# Tuning a nanobody against a DUF4176 protein

This site posed a problem of mixed chemistry: aromatic and aliphatic side chains on β-strands, bordered by loops rich in charges and backbone polar groups. A binder had to cover the greasy surface without burying polar atoms unpaired. The target was a DUF4176 domain-containing protein from Bacillaceae, and the binder was a nanobody. All structures came from a model, and all binding effects were computed from them rather than measured.

Target sequence: MQFSKEKLLPNGSIVLLKGGTKKIVIYGRKQLLMVEEPVMYDYIGCFYPEGYIDPDYTFVFNHDAIEEIIFVGFVDEEEEAFVGMLN

Starting nanobody: DVQLVESGGGLVQAGGSLRVSCAASGRTDILNTMGWFRQAPGKEREFVAAIILSVGSTYYADSVKGRFTISRDSAKNTVYLQMNSLKPEDTAVYYCAAIVVVPLRFSPEWEDLAYWGQGTQVTVSS

Co-folded model of the target and the binder:
Amino acid sequence: MQFSKEKLLPNGSIVLLKGGTKKIVIYGRKQLLMVEEPVMYDYIGCFYPEGYIDPDYTFVFNHDAIEEIIFVGFVDEEEEAFVGMLN
Amino acid sequence: DVQLVESGGGLVQAGGSLRVSCAASGRTDILNTMGWFRQAPGKEREFVAAIILSVGSTYYADSVKGRFTISRDSAKNTVYLQMNSLKPEDTAVYYCAAIVVVPLRFSPEWEDLAYWGQGTQVTVSS
């Protein structure tokens, strides 16, 4: 089965965002931001190589914000099943 | 691919008001957050205010809460900073910034992710 362009990047993927020069590591997918009206984003990430520190260094974004995919994270049957549940 | 142009800076007496504007052009459809930072001589750049374009939520540094208001004309991709009750310590170059993400908190690390304008000088005299 060929995966569609809607397939989310796995956790551990490293990207550059449009307009940015600092690498971002993805650590979550389909994140719901609970503002006055909930908004779903494709990813939550933090700076590479620092990793998660606290919310000051944490961002949510959609796939179209990505300029370059530097590294695609680990994928196995568990990841494939999980992503299938998210769609 | 995104350009930001600030305008509206100038000289104003303490207690006065001033409005600065930031017009975005180019690939503005990718922007999610716009805001203002400022830098006084000899100091590090600091966050002032931001607006999340998709939902309209606004955020302010403690030093400007109740005095400054950020707003947006979404039809033109322009944000405004209305600055009231100005103090000499508000004197700085005010920089517009725009990013493609929603930060969970506004921090100095924004500058590594953002498009930046060239800044507009605001001077508050006593």

Numbering runs sequentially along each chain, not by an antibody scheme. Every mutation was in the nanobody.

## L113S

In CDR3, L113 rested against the target's F47 and F59. With serine there, predicted affinity fell, and no reliable pose emerged. A small polar side chain probably could not cover those aromatic rings.

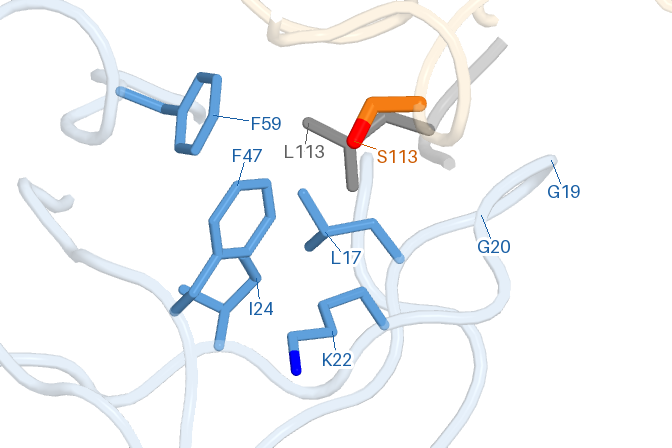
L113S near target F47 and F59, with the old side chain gray, the new one orange and target residues blue. These views use one predicted model apiece and draw its polar contacts as dashes; the text counts only contacts that most of the models share.

## L113T

Threonine replaced the same leucine beside target F47 and F59. This variant was also inferior to the start by the score, and its placement was uncertain. Threonine's extra methyl group apparently could not supply leucine's nonpolar reach.

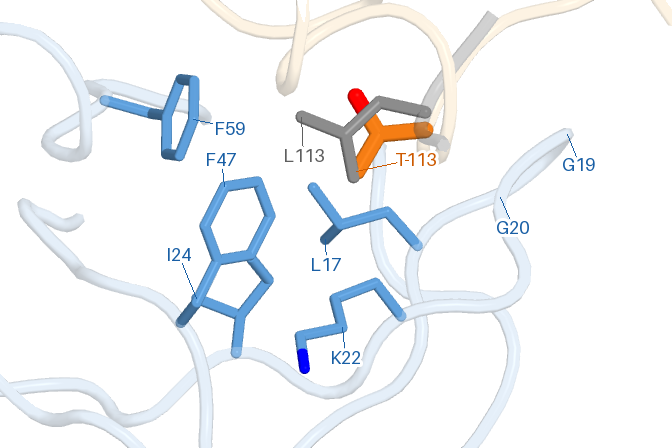
L113T beside target I24, F47 and F59.

## I30F and L113G

CDR1's I30 lay against target K18, and L113 against the two phenylalanines. The double variant was less likely to bind, by the model, which could not dock it convincingly. Losing the leucine side chain was a plausible cause, although F30 may have contributed.

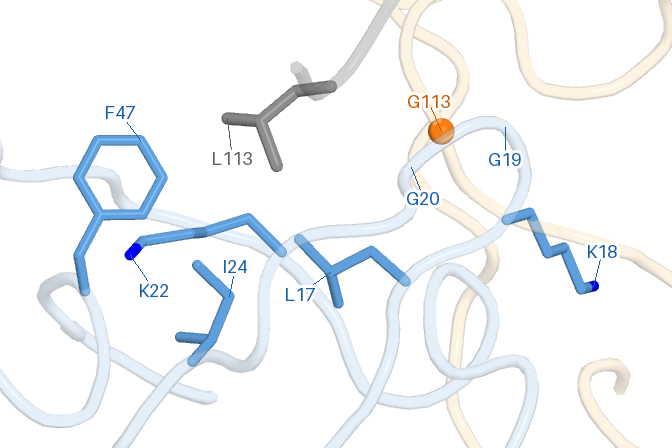
L113G overlaid on the earlier pose, near target I24 and F47.

## V101L

V101 in CDR3 contacted target F59 and F61. Predicted affinity dropped with leucine, and the pose became unreliable. Valine's compact, β-branched shape may have suited both the available space and an extended backbone.

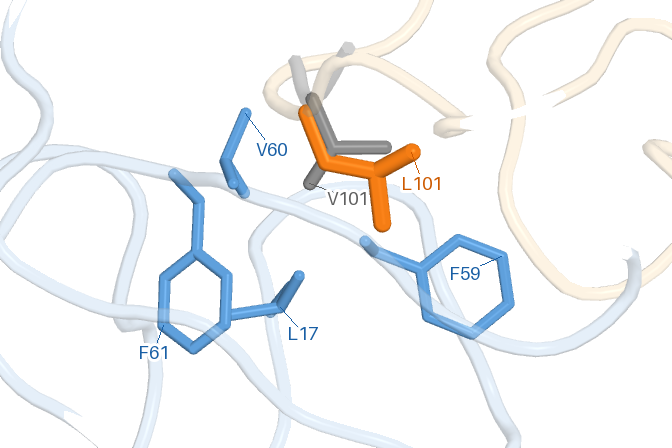
V101L among target L17, F59 and F61.

## Y115I

CDR3's Y115 lay along target K18 and G19 and hydrogen-bonded to the G19 backbone. By the score, isoleucine was inferior, and it yielded no trustworthy complex. It had neither a flat ring nor a hydroxyl, and either could have mattered against this loop.

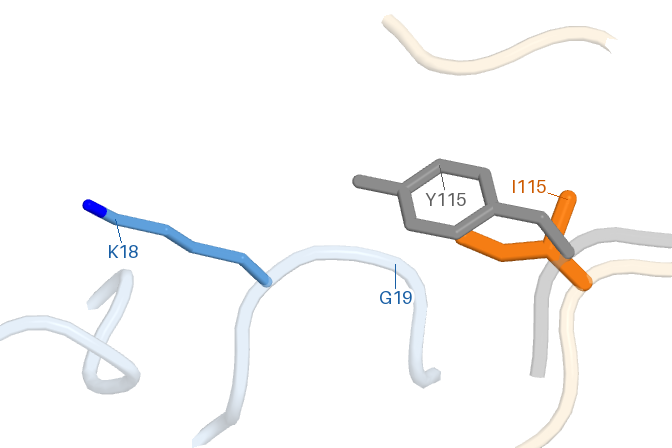
Y115I next to target K18 and G19.

## N32Q and A114P

N32 in CDR1 only grazed target Y41, as CDR3's A114 did target G19. Together the mutations lowered predicted affinity and left the pose unresolved. Such marginal contacts explained little, though proline might have distorted the backbone between the nanobody's L113 and Y115.

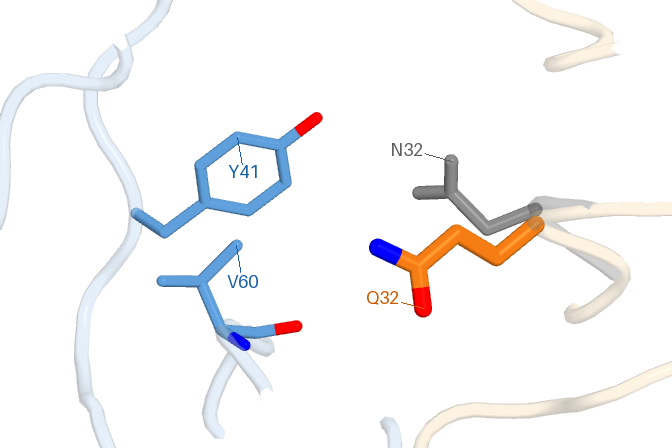
N32Q overlaid on the earlier pose, near target Y41 and V60.

## V101Y and R105M

V101 touched target F59 and F61, while CDR3's R105 leaned on target P55 and D56 and formed salt bridges with D54 and D56. The model rated this variant less likely to bind and gave it no dependable orientation. Crowding at 101 would have fitted the leucine result, but the two mutations could not be separated.

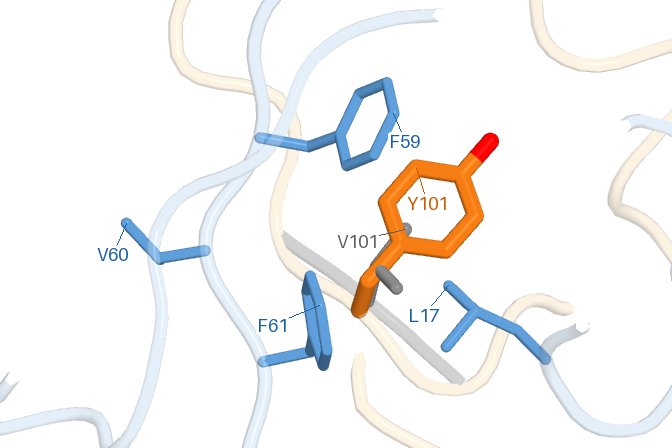
V101Y beside target F59, V60 and F61.

## R105I and E109A

This variant removed two CDR3 charges: R105, paired with target D54 and D56, and E109, which lay against target Y57. Predicted affinity hardly moved, so the start remained the best design so far. I105 still touched target P55 and D56, A109 still met Y57, and the nanobody's L113 gained target I24. The salt bridges seemed dispensable, unless the other changes offset their loss.

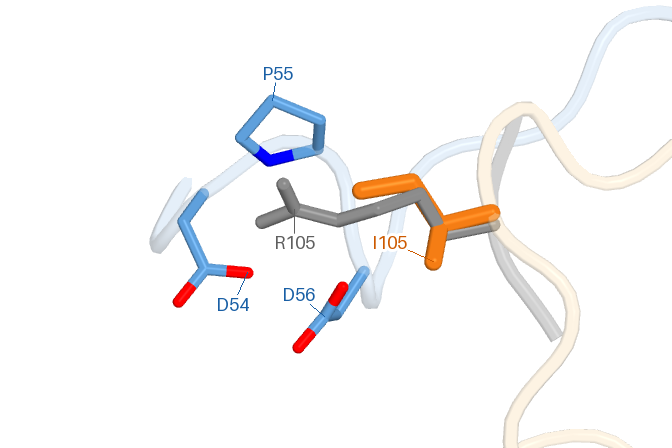
R105I near target D54, P55 and D56.

## I30S and W110F

I30 sat against target K18, whereas W110 in CDR3 had no consistent partner. The pair was superior by the score and became the best design so far. F110 now met target F59, S30 brushed K18 and D64, and the nanobody's R27 formed a salt bridge with target E67. The smaller ring may have fitted the aromatic patch more easily, and serine may have suited its charged neighbors, but neither was tested alone.

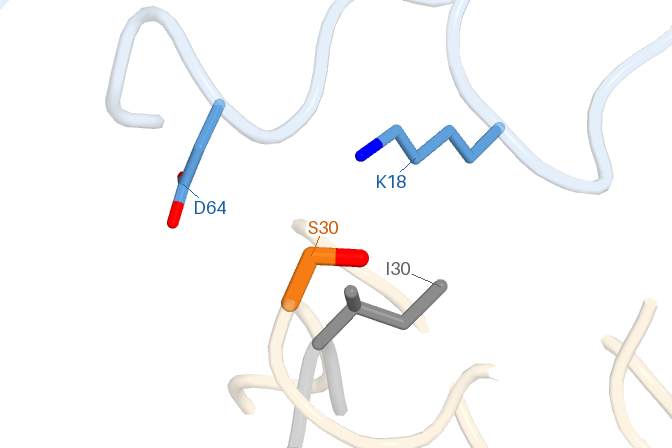
I30S near target K18 and D64.

## S107K and L113Y

CDR3's S107 now made only glancing contact with target D56, and L113 nestled against target I24, F47 and F59. Predicted affinity fell sharply, and no credible pose was found. Tyrosine may have been too bulky and polar for leucine's niche, although lysine could have shared the blame.

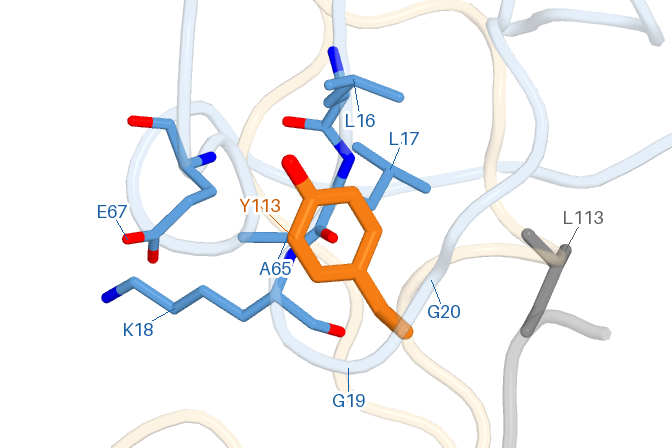
L113Y overlaid on the earlier pose, near target L17, K18 and A65.

## I99L and S107N

I99 in CDR3 had no lasting target contact, and S107 just reached target D56. This variant was far more likely to bind, by the model, and both mutations were carried forward. N107 hydrogen-bonded to the target's D56 backbone, while L99 still had no partner. The nanobody's S57 also gained target E36, and its F110 gained target F47. The amide may have secured the loop, or leucine may have reshaped it from within.

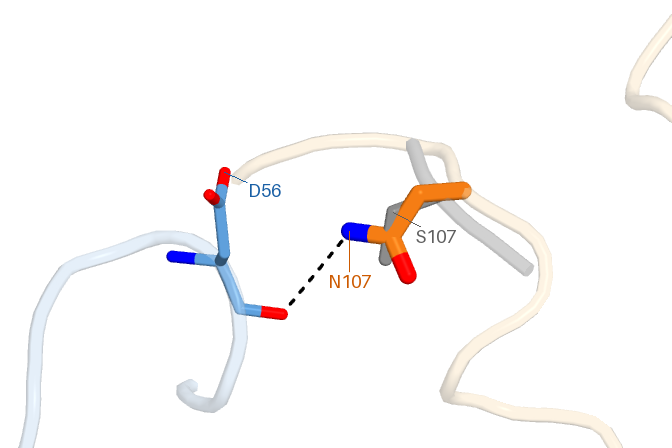
S107N beside target D56.

## D112Q

CDR3's D112 was hydrogen-bonded to target T21, backbone to backbone. Glutamine was about level by the score and was not adopted. It kept that bond and added contact with target K22. The side chain probably mattered little because the main chain made the bond.

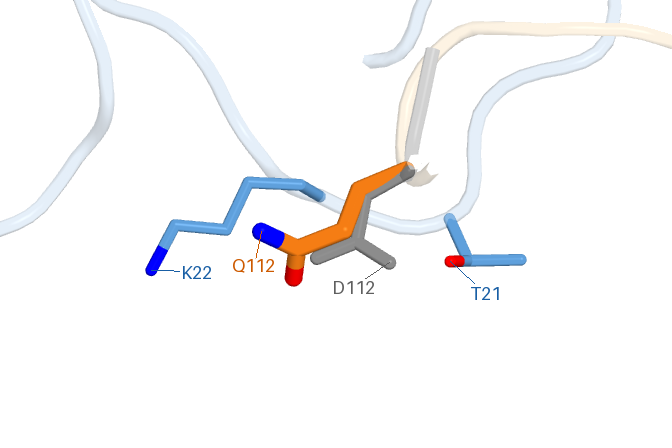
D112Q near target T21 and K22.

## P108N

P108 in CDR3 made no persistent contact with the target. With asparagine, predicted affinity rose substantially, giving a new best design so far. N108 had no steady partner either, but the nanobody's L104 gained target L33 and I44, and its D112 made a further hydrogen bond with target T21. Releasing proline's backbone constraint probably let the loop settle more closely.

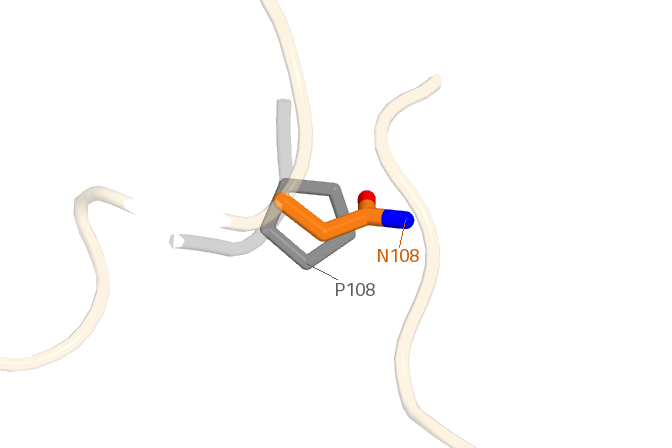
P108N, with no target residue close enough to be drawn.

## N32L

N32 in CDR1 now only skimmed target N62. Leucine made the design more likely to bind, by the model, and was kept. L32 packed against target Y41, and the nanobody's S57 hydrogen-bonded to the target's V35 backbone, although the salt bridge from its R27 to target E67 disappeared. A nonpolar side chain probably complemented the tyrosine ring better than an amide had.

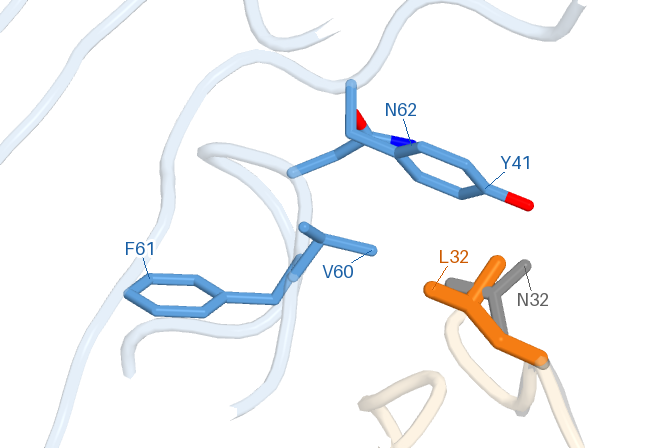
N32L among target Y41, V60 and N62.

## V55I and N107R

CDR2's V55 touched target V35 and E37, and N107 bonded to the target's D56 backbone. The variant was inferior by the score to the best design so far. I55 additionally reached target V39, and R107 traded the backbone bond for a salt bridge with D56. The nanobody's R27 regained target E67, and its F110 reached D56. However, its I52 and S57 lost their hold on target V35, and D112 lost its extra bond to target T21. Either larger side chain could have nudged the loops out of place.

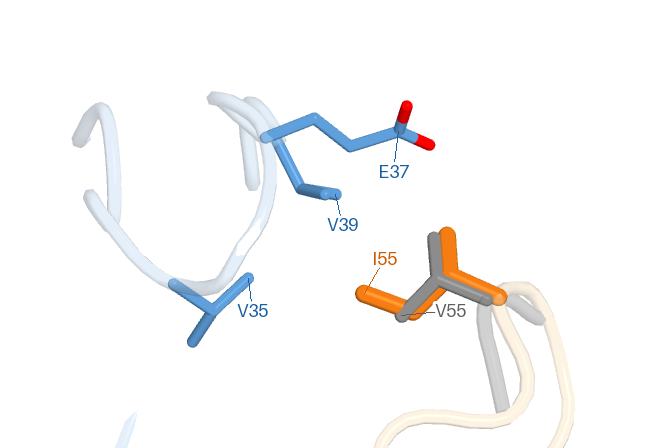
V55I near target V35, E37 and V39.

## P103V and E109V

In CDR3, P103 lightly touched target T58 and F59, and E109 rested on target Y57. Predicted affinity declined, and neither mutation was retained. V103 packed against target F59, V109 against F47 and Y57, and the nanobody's V102 against target V60. Yet its L104 lost target L33 and I44, and its S57 lost the bond to target V35. This proline may have helped position L104, though its role was not isolated.

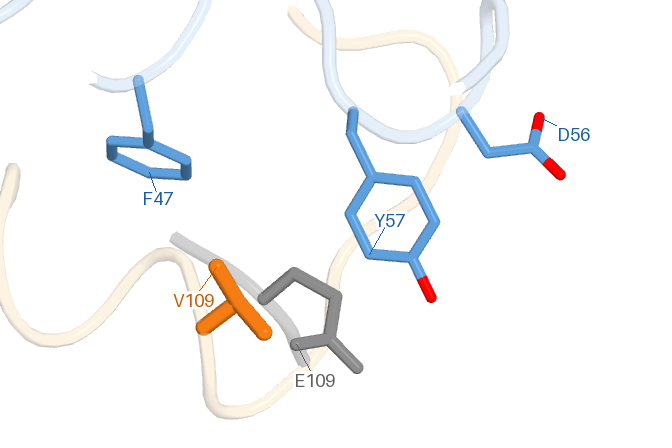
E109V near target F47, D56 and Y57.

## What this target wants from a binder

The best design overall carried I30S, N32L, I99L, S107N, P108N and W110F. It was far superior to the start by the score, and its interface was predicted with confidence.

Final nanobody: DVQLVESGGGLVQAGGSLRVSCAASGRTDSLLTMGWFRQAPGKEREFVAAIILSVGSTYYADSVKGRFTISRDSAKNTVYLQMNSLKPEDTAVYYCAALVVVPLRFNNEFEDLAYWGQGTQVTVSS

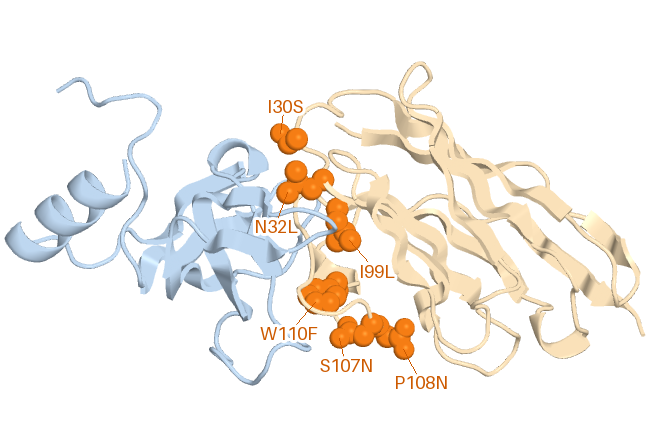
The final complex, with the target pale blue, the nanobody pale orange and the side chains that differ from the start as orange spheres.

The predictions favored an extended CDR3, with V102 and L104 pairing their backbones with target V60 and T58. Around that spine they favored closely fitted nonpolar side chains: V101 on target F59 and F61, L104 on target L33 and I44, F110 and L113 on target F47 and F59, and CDR1's L32 on target Y41.

At the rim, the favored design made hydrogen bonds, from Y115 to the target's G19 backbone, N107 to its D56 backbone, D112 to its T21, S30 to its K18 and D64, and S57 to its V35 and E36. Salt bridges appeared less decisive, and nanobody positions 105, 109 and 112 tolerated some substitution.

The predictions argued against shrinking L113 or making it polar, enlarging V101, or replacing Y115 with isoleucine. Paired mutations also cast doubt on tyrosine at 113, long basic side chains at 107 and loss of P103. Asparagine was clearly preferred to proline at 108, suggesting that a residue with no target contact could still govern how well its neighbors fitted.